Side-chain swaps in an antibody Fv against PqqD

The target was PqqD, the pyrroloquinoline quinone biosynthesis peptide chaperone, from an unclassified Alteromonas.

Target sequence: MSCREVLMTMSNSQDSVSDNVTGSGLTQELTQELSQKLAKAPKLNRLFRLQFEKAQDCHVLLFPEGMIKLNPSAAEILTRVDGVKTQQEICDELRVAFPDAPEDLDEDVKAFLLHAEEKKWVVYVE

Starting Fv, numbered sequentially along each chain: VH: EVQLVESGGGLVQPGGSLRLSCAASGFKFSFYDMNWVRQAPGKGLEWVSYIESLTGYTYYADSVKGRFTISRDNAKNSLYLQMNSLRAEDTAVYYCARPSDYSPLFLFFSSAEYWGQGTLVTVSS VL: DIVMTQSPLSLPVTPGEPASISCRSSQSLPENNLNTTVDWYLQKPGQSPQLLIYLISDRASGVPDRFSGSGSGTDFTLKISRVEAEDVGVYYCMQNYSPPTFGQGTRLEIK

The predicted pose of the binder on its target:
């Protein structure tokens, strides 16, 4: 299931607050946990360094065992990750920078950052 | 369910222009990067152009840079390829293609899982 | 740009027997599900291309498990464990680590 599909599934269930908050409030607990993460600021994991690599003509994430090439979308998101801006503030900046961005910009940013956290490229600062 | 239908191909003289369209349906078009890939008669596949959904950044094969322009209209679920200064070697079937749902969003170019039927462009005197 | 070189260019196969197609890149491609893919496409006679394998080894939806992909660095392989008549067509590898490029194609035919 793609990052876009995961976010779309979550978005669809948000309108139905819960079919039943039954087993120990798990649905409510998950919603609260997600809200808390969205209010936090992502920060680049110290094992990675983001830089523009002239030889590759793109941004890369450098780490001890290699590098990861980033497409322009990933680079625009990660260059705004600073441990200070929340996920929503990053989205707001991107809408200013890309006024023609598609309506799913916020979902794409959230999906990317969830994936980046799963891969340990970023961590969240309290 | 996913459908891509190319149109706008035809016969054109060298130096001429042509605009291809790709009508998309069965998915949220604005969520996906899109590609043009071409195939000259009896030859292999050649990637032509790519447009990112988020940034709108465009990429072109060296053989078409400065002559071809990829664009999209998300309100019309449509992808376009404006081809100017056409040459005989641009003669090909042109496909639009959409990435797999399983491609990570941060890849430079996503795998082309869905393809249209193609539209033929013939450039000859 | 990265050149993808396929071999063989023509591959006659007896039905039921295995087939193997090689693809070599002109420079090393880091094996990483996040950064590098080598895809395999099949174009059956008179049809549009179809994706068989992505991310070097993952099968696309609906692709039979007799198709498998492998490789790393500069050397990538598509294997068909038992060729069937419906497998006839031209096979292309593609890299997307840099601007995408395809191999020149391998025509698989039944003897």
């Amino acid at each position: 299931m793609s990052c876009r599909e995961v976010l779309m599934t979550m978005s669809n269930s948000q309108d139905s607050v819960s079919d039943n908050v039954t087993g120990s409030g798990l649905t409510q607990e998950l919603t609260q946990e997600l809200s808390q993460k969205l209010a936090k600021a992502p920060k680049l994991n110290r094992l990675f360094r983001l830089q523009f690599e002239k030889a590759q003509d793109c941004h890369v994430l450098l780490f001890p065992e290699g590098m990861i090439k980033l497409n322009p979308s990933a680079a625009e998101i990660l260059t705004r990750v600073d441990g200070v801006k929340t996920q929503q503030e990053i989205c707001d900046e991107l809408r200013v920078a890309f006024p023609d961005a598609p309506e799913d910009l916020d979902e794409d940013v959230k999906a990317f950052l969830l994936h980046a956290e799963e891969k340990k490229w970023v961590v969240y600062v309290e | 369910e996913v459908q891509l239908v190319e149109s706008g191909g035809g016969l054109v003289q060298p130096g001429g222009s042509l605009r291809l369209s790709c009508a998309a349906s069965g998915f949220k078009f604005s969520f996906y990067d899109m590609n043009w890939v071409r195939q000259a008669p009896g030859k292999g596949l050649e990637w032509v152009s790519y447009i990112e959904s988020l940034t709108g950044y465009t990429y072109y094969a060296d053989s078409v840079k400065g002559r071809f322009t990829i664009s999209r209209d998300n309100a019309k679920n449509s992808l376009y390829l404006q081809m100017n200064s056409l040459r005989a070697e641009d003669t090909a079937v042109y496909y639009c293609a959409r990435p797999s749902d399983y491609s990570p969003l941060f890849l430079f170019f996503s795998s082309a899982e869905y393809w249209g039927q193609g539209t033929l462009v013939t450039v000859s005197s | 740009d990265i050149v993808m070189t396929q071999s063989p260019l023509s591959l006659p196969v007896t039905p039921g027997e295995p087939a193997s197609i090689s693809c070599r890149s002109s420079q090393s491609l880091p094996e990483n599900n996040l950064n590098t893919t080598v895809d395999w496409y099949l174009q059956k006679p008179g049809q549009s291309p179809q994706l068989l394998i992505y991310l070097i080894s993952d099968r696309a939806s609906g692709v039979p498990d007799r198709f498998s992909g492998s490789g790393s660095g500069t050397d990538f392989t598509l294997k068909i464990s038992r060729v069937e008549a419906e497998d006839v067509g031209v096979y292309y590898c593609m890299q997307n680590y840099s601007p995408p490029t395809f191999g020149q194609g391998t025509r698989l035919e039944i003897k």

All structures here were computed rather than measured, so read every effect on binding as a prediction.

Trial 1 gave the starting design heavy Y57N, which was predicted to make it bind far worse. Heavy Tyr57 had rested against target Pro72, whereas the asparagine variant could not be placed reliably on the target. Aromatic rings stack well on proline, so losing the ring may have mattered, but there were no trustworthy new contacts to compare. The start remained the working design.

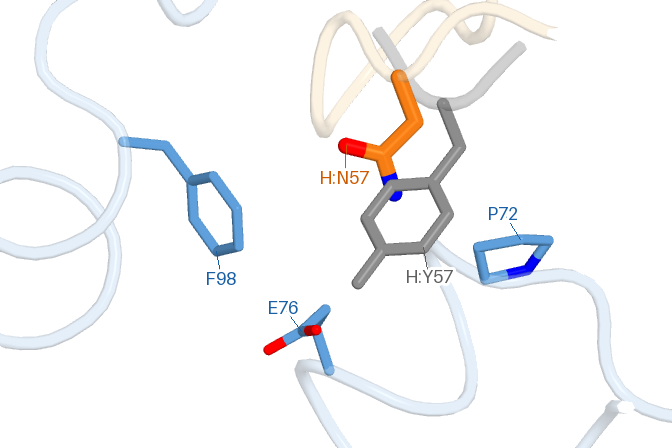
Heavy Y57N beside target Pro72, Glu76 and Phe98, with the old side chain gray, the new one orange and target residues blue. Each close-up shows one of several predicted models, with close polar atoms joined by dashes; the text follows the consensus of the predictions, so the two can differ.

In trial 2, predicted affinity after heavy P104D stayed about level with the working design. Neither proline nor aspartate held a steady contact from this CDR-H3 position, which probably explains the indifference. Elsewhere, light Asn33 picked up target Met67 while light Leu34 left target His115 and Trp121. The swap was not kept.

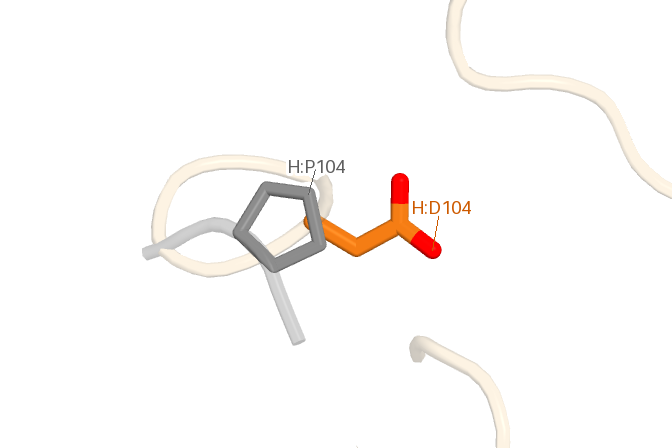
Heavy P104D, with no target residue near enough to draw.

With heavy F31S and E52D in place for trial 3, the binder was expected to bind far better. Heavy Phe31 had lain against target Arg4 and Asp104, while serine only grazed target Asp104 and Asp108. Heavy Asp52 preserved glutamate's contact with target Pro72 and its hydrogen bonds to the backbone and side chain of target Ser73, and also nestled against that serine.

The pose shifted, heavy Lys28 formed a salt bridge with target Asp104, and heavy Phe106 reached target Ile68. Smaller side chains may have let the Fv seat better, though neither swap could be credited alone. Both entered the working design.

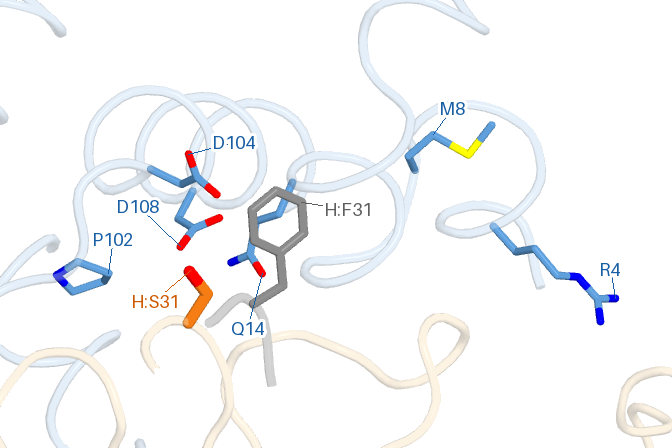
Heavy F31S with target residues including Arg4, Pro102, Asp104 and Asp108.

Relative to that working design, heavy F108L in trial 4 made a better predicted binder. Phenylalanine had touched target Leu70, Asn71 and Pro72. Leucine sat against target Cys58 and Asn71, and its backbone hydrogen-bonded to that of target Lys69. Heavy Tyr59 also engaged target Asp57. The smaller hydrophobic side chain plausibly let CDR-H3 settle closer while still filling the space. The swap was carried forward.

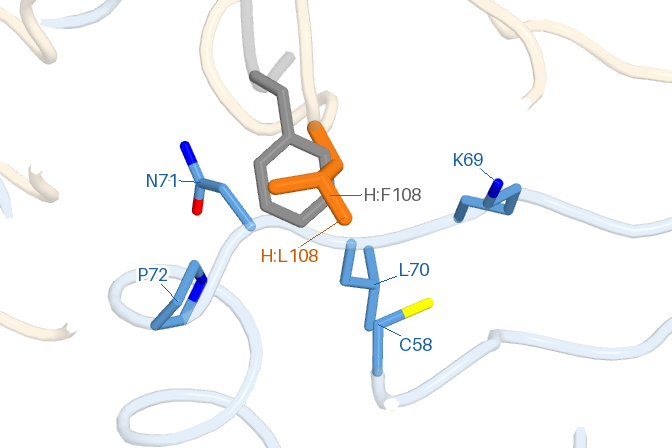
Heavy F108L among target Cys58, Lys69, Leu70, Asn71 and Pro72.

Grafting heavy S31M and S53D onto the working design in trial 5 greatly loosened its modeled grip. Heavy Ser31, which by now hydrogen-bonded to target Asp108, gave way to a methionine touching target Leu7. Heavy Asp53 turned a glancing contact with target Ser73 into a hydrogen bond, but put a negative charge near target Asp108. That acid thus lost a donor and gained a repelling neighbor, and either change could have hurt. Both swaps were dropped.

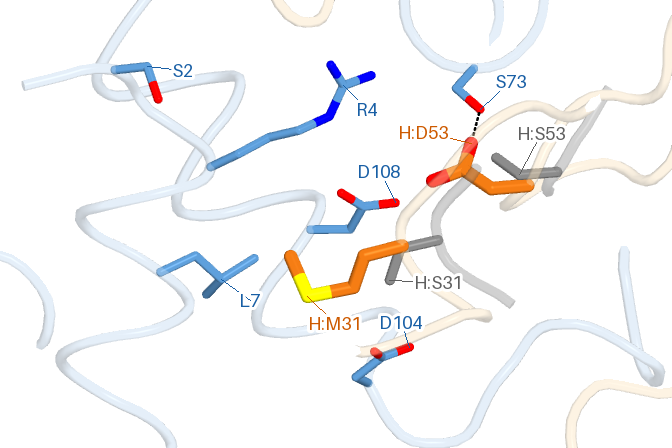
Heavy S31M and S53D with target residues including Leu7, Ser73, Asp104 and Asp108.

Trial 6, heavy L108V, made the Fv bind worse in the prediction. Valine still touched target Asn71, but lost leucine's contact with target Cys58 and its backbone bond to target Lys69. Being shorter and branched nearer the backbone, valine probably lacked the reach. Since phenylalanine had also trailed leucine, an intermediate size seemed to fit best, and leucine stayed.

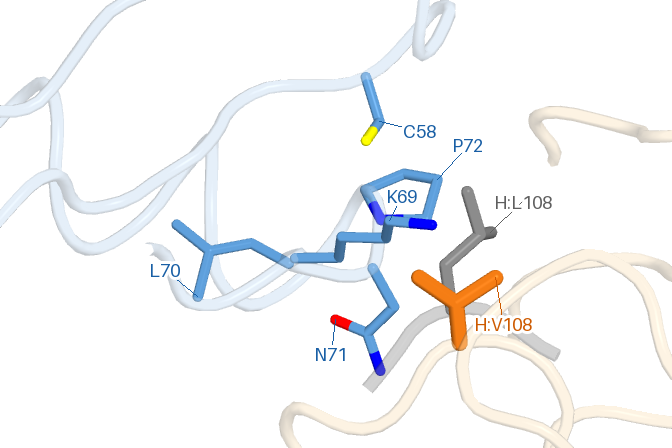
Heavy L108V beside target Cys58 and the stretch from Lys69 to Pro72.

Given heavy S31H, heavy L54S and light N35E in trial 7, the binder was predicted to bind far worse. Heavy His31 hydrogen-bonded to target Asp104 instead of Asp108. Heavy Leu54 had fitted against target Ser73, Phe98 and Leu105, which serine hardly reached. Light Glu35 leaned on target Ile68 and lacked asparagine's hydrogen bond to the backbone of target Lys69. Uncovering the hydrophobic patch was a plausible cost, but the three effects could not be separated. None was kept.

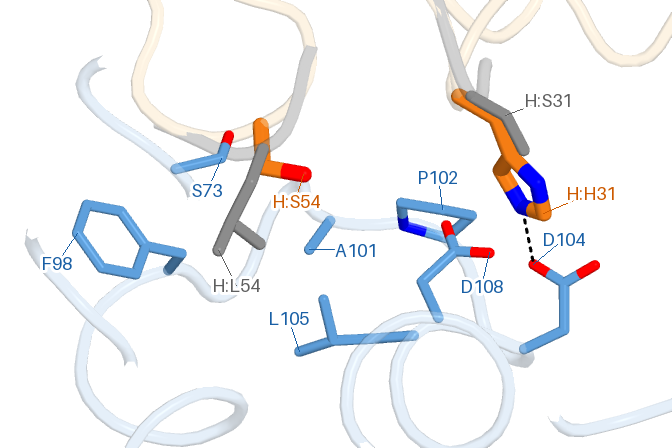
Heavy L54S and S31H with target residues including Ser73, Phe98, Asp104, Leu105 and Asp108.

In trial 8, computed affinity following heavy Y59H and light L34R fell sharply. Heavy Tyr59 had touched target Asp57 and Pro72 and hydrogen-bonded to the former's backbone, while histidine merely brushed that aspartate. Light Arg34 lay against target Phe63 where leucine had met Ile68, and light Asn35 lost its bond to target Lys69. Histidine may have been too short, or arginine ill suited to hydrophobic neighbors. The working design was unchanged.

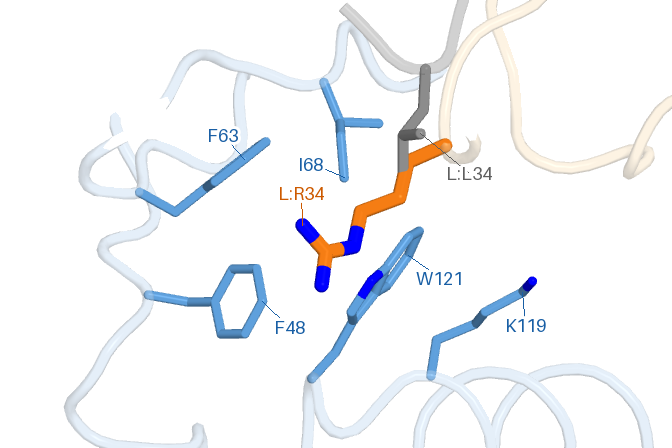
Light L34R with target Phe48, Phe63, Ile68, Lys119 and Trp121.

With heavy Y57G in place for trial 9, the Fv was expected to bind worse. Glycine offered no lasting contact to replace tyrosine's with target Pro72. Together with trial 1, this suggested that the ring was useful, although the contacts did not explain why glycine cost less than asparagine had in the earlier background. Tyrosine was retained.

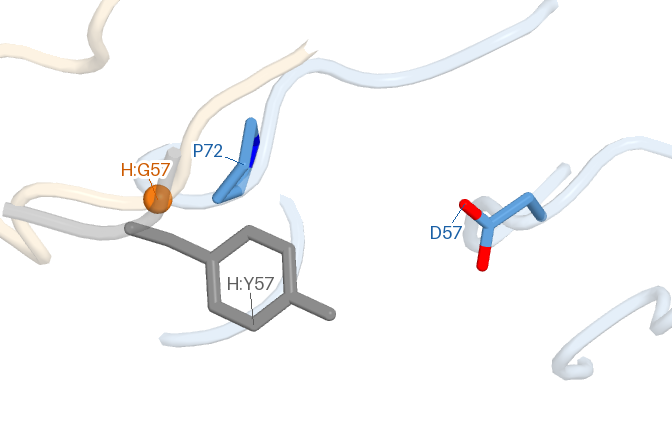
Heavy Y57G beside target Asp57 and Pro72.

Relative to the working design, heavy D52S, Y59R and F106I in trial 10 made a much poorer predicted binder. Heavy Ser52 kept a hydrogen bond to the side chain of target Ser73 but lost the one to its backbone. Heavy Arg59 only skimmed target Gln56 and Asp57, despite its complementary charge. Heavy Phe106 had lain against target Phe112, His115 and Trp121 and paired backbones with target Asn71, whereas isoleucine held no steady contact. The pose shifted, perhaps because several anchors were disturbed together, and all three swaps were discarded.

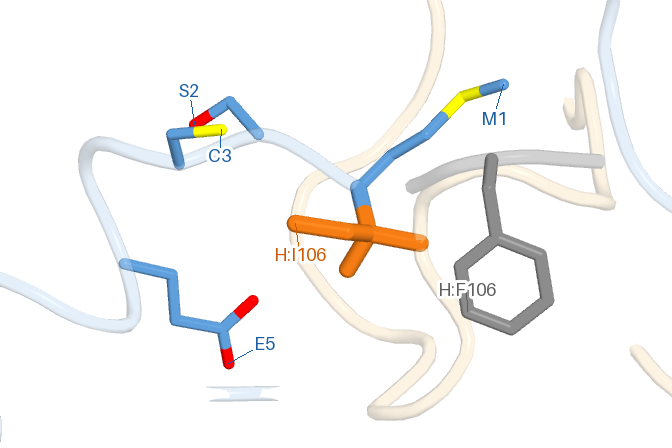
Heavy F106I, with the old binder laid onto the new pose, near target Met1, Ser2, Cys3 and Glu5.

Adding heavy S30A and T55P in trial 11 weakened the predicted grip by a wide margin. Alanine touched target Pro102 just as serine had. Heavy Thr55 had sat against target Pro72, Glu76 and Phe98, but proline made only faint contact with target Phe98 and Asp100. Next door, heavy Leu54 lost its backbone bond to target Ser73 and its contact with target Leu105. Proline's rigid backbone may have distorted CDR-H2, though it was not tested alone. Neither swap went forward.

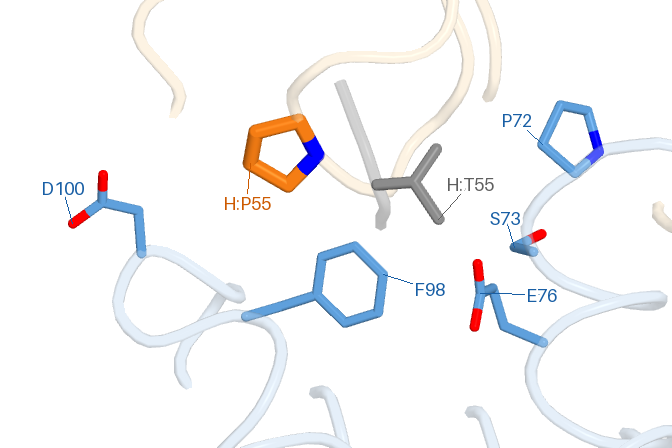
Heavy T55P with target Pro72, Ser73, Glu76, Phe98 and Asp100.

Trial 12, heavy T55I with D101L, made the modeled binding worse. Isoleucine touched the same target residues as threonine, and leucine removed a negative charge near target Glu5 without finding a steady partner. Those local changes did not explain the decline. The pose moved, however, and heavy Leu105 and Leu108 lost their backbone bonds to target Asn71 and Lys69, respectively, which may have been the cost. The pair was left out.

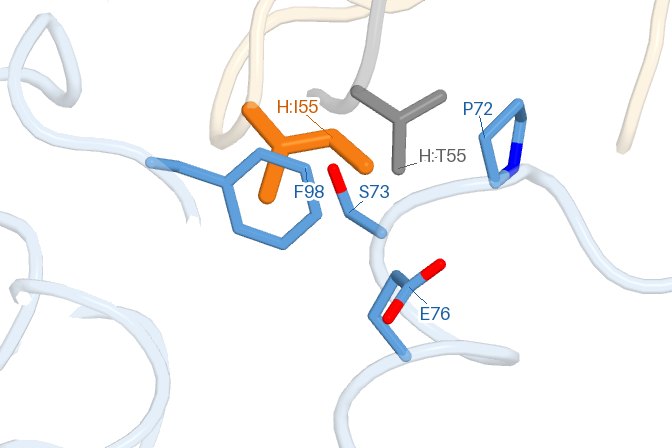
Heavy T55I beside target Pro72, Ser73, Glu76 and Phe98.

Given heavy D101E in trial 13, the binder was expected to bind about as before. Aspartate had sat near the like-charged target Glu5, while glutamate had no persistent contact. Any repulsion there was apparently unimportant, and the working design kept aspartate.

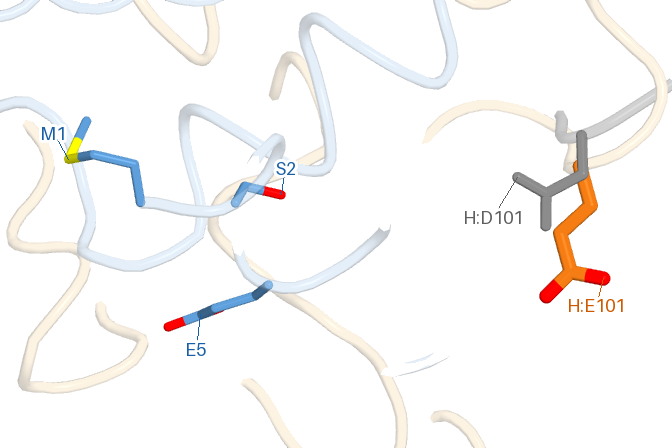
Heavy D101E near target Met1, Ser2 and Glu5.

In trial 14, predicted affinity following heavy D33Q, heavy P104D and light L34W increased. Heavy Gln33 gave up aspartate's hydrogen bond to target Asn71, while heavy Asp104 bonded to target His115 where proline had found no partner. Light Trp34 extended leucine's contact with target Ile68 to Phe63 and Glu65, as suits a broad ring on a partly hydrophobic surface. P104D alone had been neutral in an earlier background, so its share, like the others', remained uncertain. All three joined the working design.

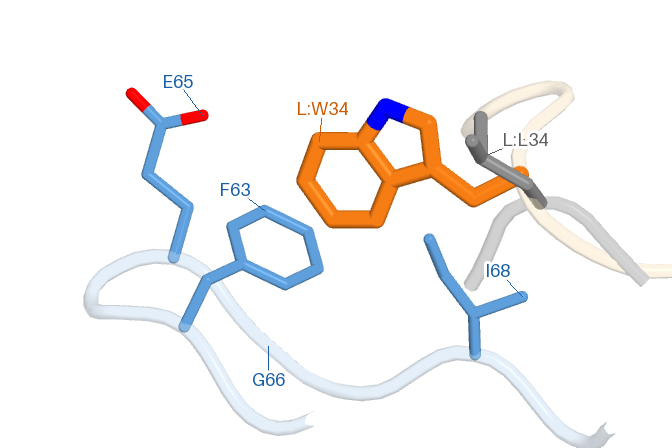
Light L34W with target Phe63, Glu65, Gly66 and Ile68.

Against the updated working design, heavy D52Q and S103T in trial 15 produced a far poorer predicted binder. Heavy Gln52 touched target Asn71 and Pro72 and bonded to the side chain of target Ser73, but lost aspartate's bond to its backbone. Heavy Ser53 also let go of that serine. Neither residue at heavy 103 made steady contact, which pointed toward position 52 without proving it. A carboxylate there may be best placed to accept both bonds. Both swaps were set aside.

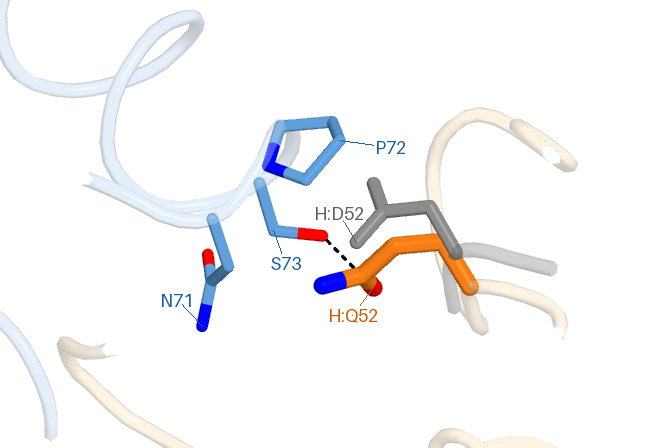
Heavy D52Q beside target Asn71, Pro72 and Ser73.

Grafting heavy L54Y onto the working design in trial 16 left its modeled grip about the same. Tyrosine covered target Ser73, Phe98 and Leu105 as leucine had, and the position still hydrogen-bonded with that serine. The patch seemed to accept either bulky side chain, and leucine stayed.

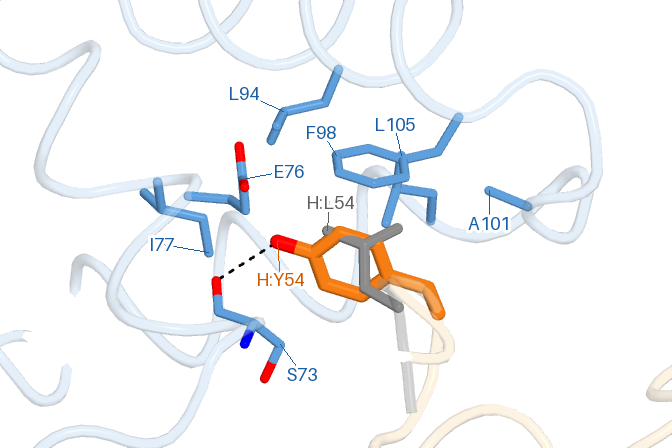
Heavy L54Y among target residues including Ser73, Leu94, Phe98 and Leu105.

The best design overall came from trial 14 and carried heavy F31S, D33Q, E52D, P104D and F108L plus light L34W. It was predicted to bind far better than the start, with a confidently modeled interface.

Final Fv: VH: EVQLVESGGGLVQPGGSLRLSCAASGFKFSSYQMNWVRQAPGKGLEWVSYIDSLTGYTYYADSVKGRFTISRDNAKNSLYLQMNSLRAEDTAVYYCARPSDYSDLFLLFSSAEYWGQGTLVTVSS VL: DIVMTQSPLSLPVTPGEPASISCRSSQSLPENNWNTTVDWYLQKPGQSPQLLIYLISDRASGVPDRFSGSGSGTDFTLKISRVEAEDVGVYYCMQNYSPPTFGQGTRLEIK

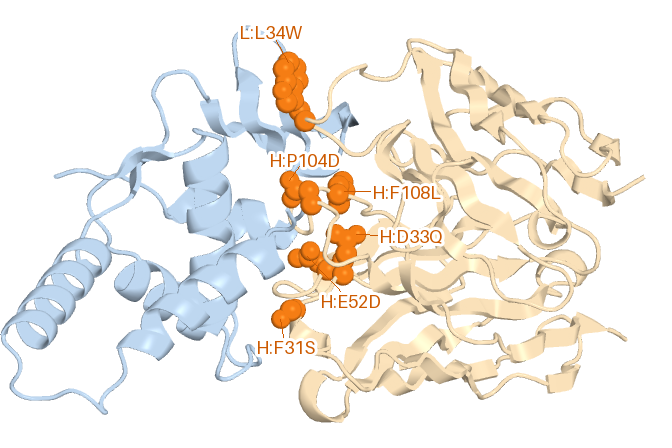
The whole final complex, with the target pale blue, the binder pale orange and side chains that differ from the start as orange spheres.

Taken together, the predictions favored a binder built around the target stretch from Lys69 to Ser73. In heavy CDR-H2, that meant aspartate at 52 to bond twice with target Ser73, leucine or tyrosine at 54 over target Phe98 and Leu105, threonine at 55, and tyrosines at 57 and 59 facing target Pro72 and Asp57. In CDR-H3, it meant backbone bonds to target Asn71, heavy Phe106 against target Phe112 and His115, and a mid-sized leucine at heavy 108.

Around that core, the favored designs met target Asp104, Glu107 and Asp108 with the positive heavy Lys28 and the small donor heavy Ser31. The best also set light Trp34 over target Phe63 and Ile68, light Asn35 against the target backbone, and heavy Asp104 beside target His115.

Single swaps argued against removing the ring at heavy 57 or using valine or phenylalanine at heavy 108. Less certainly, because these swaps came in groups, the predictions disfavored bulk at heavy 31, an acid at heavy 53, a small residue at heavy 54, proline at heavy 55, and giving up the carboxylate at heavy 52 or the large aromatics at heavy 59 and 106.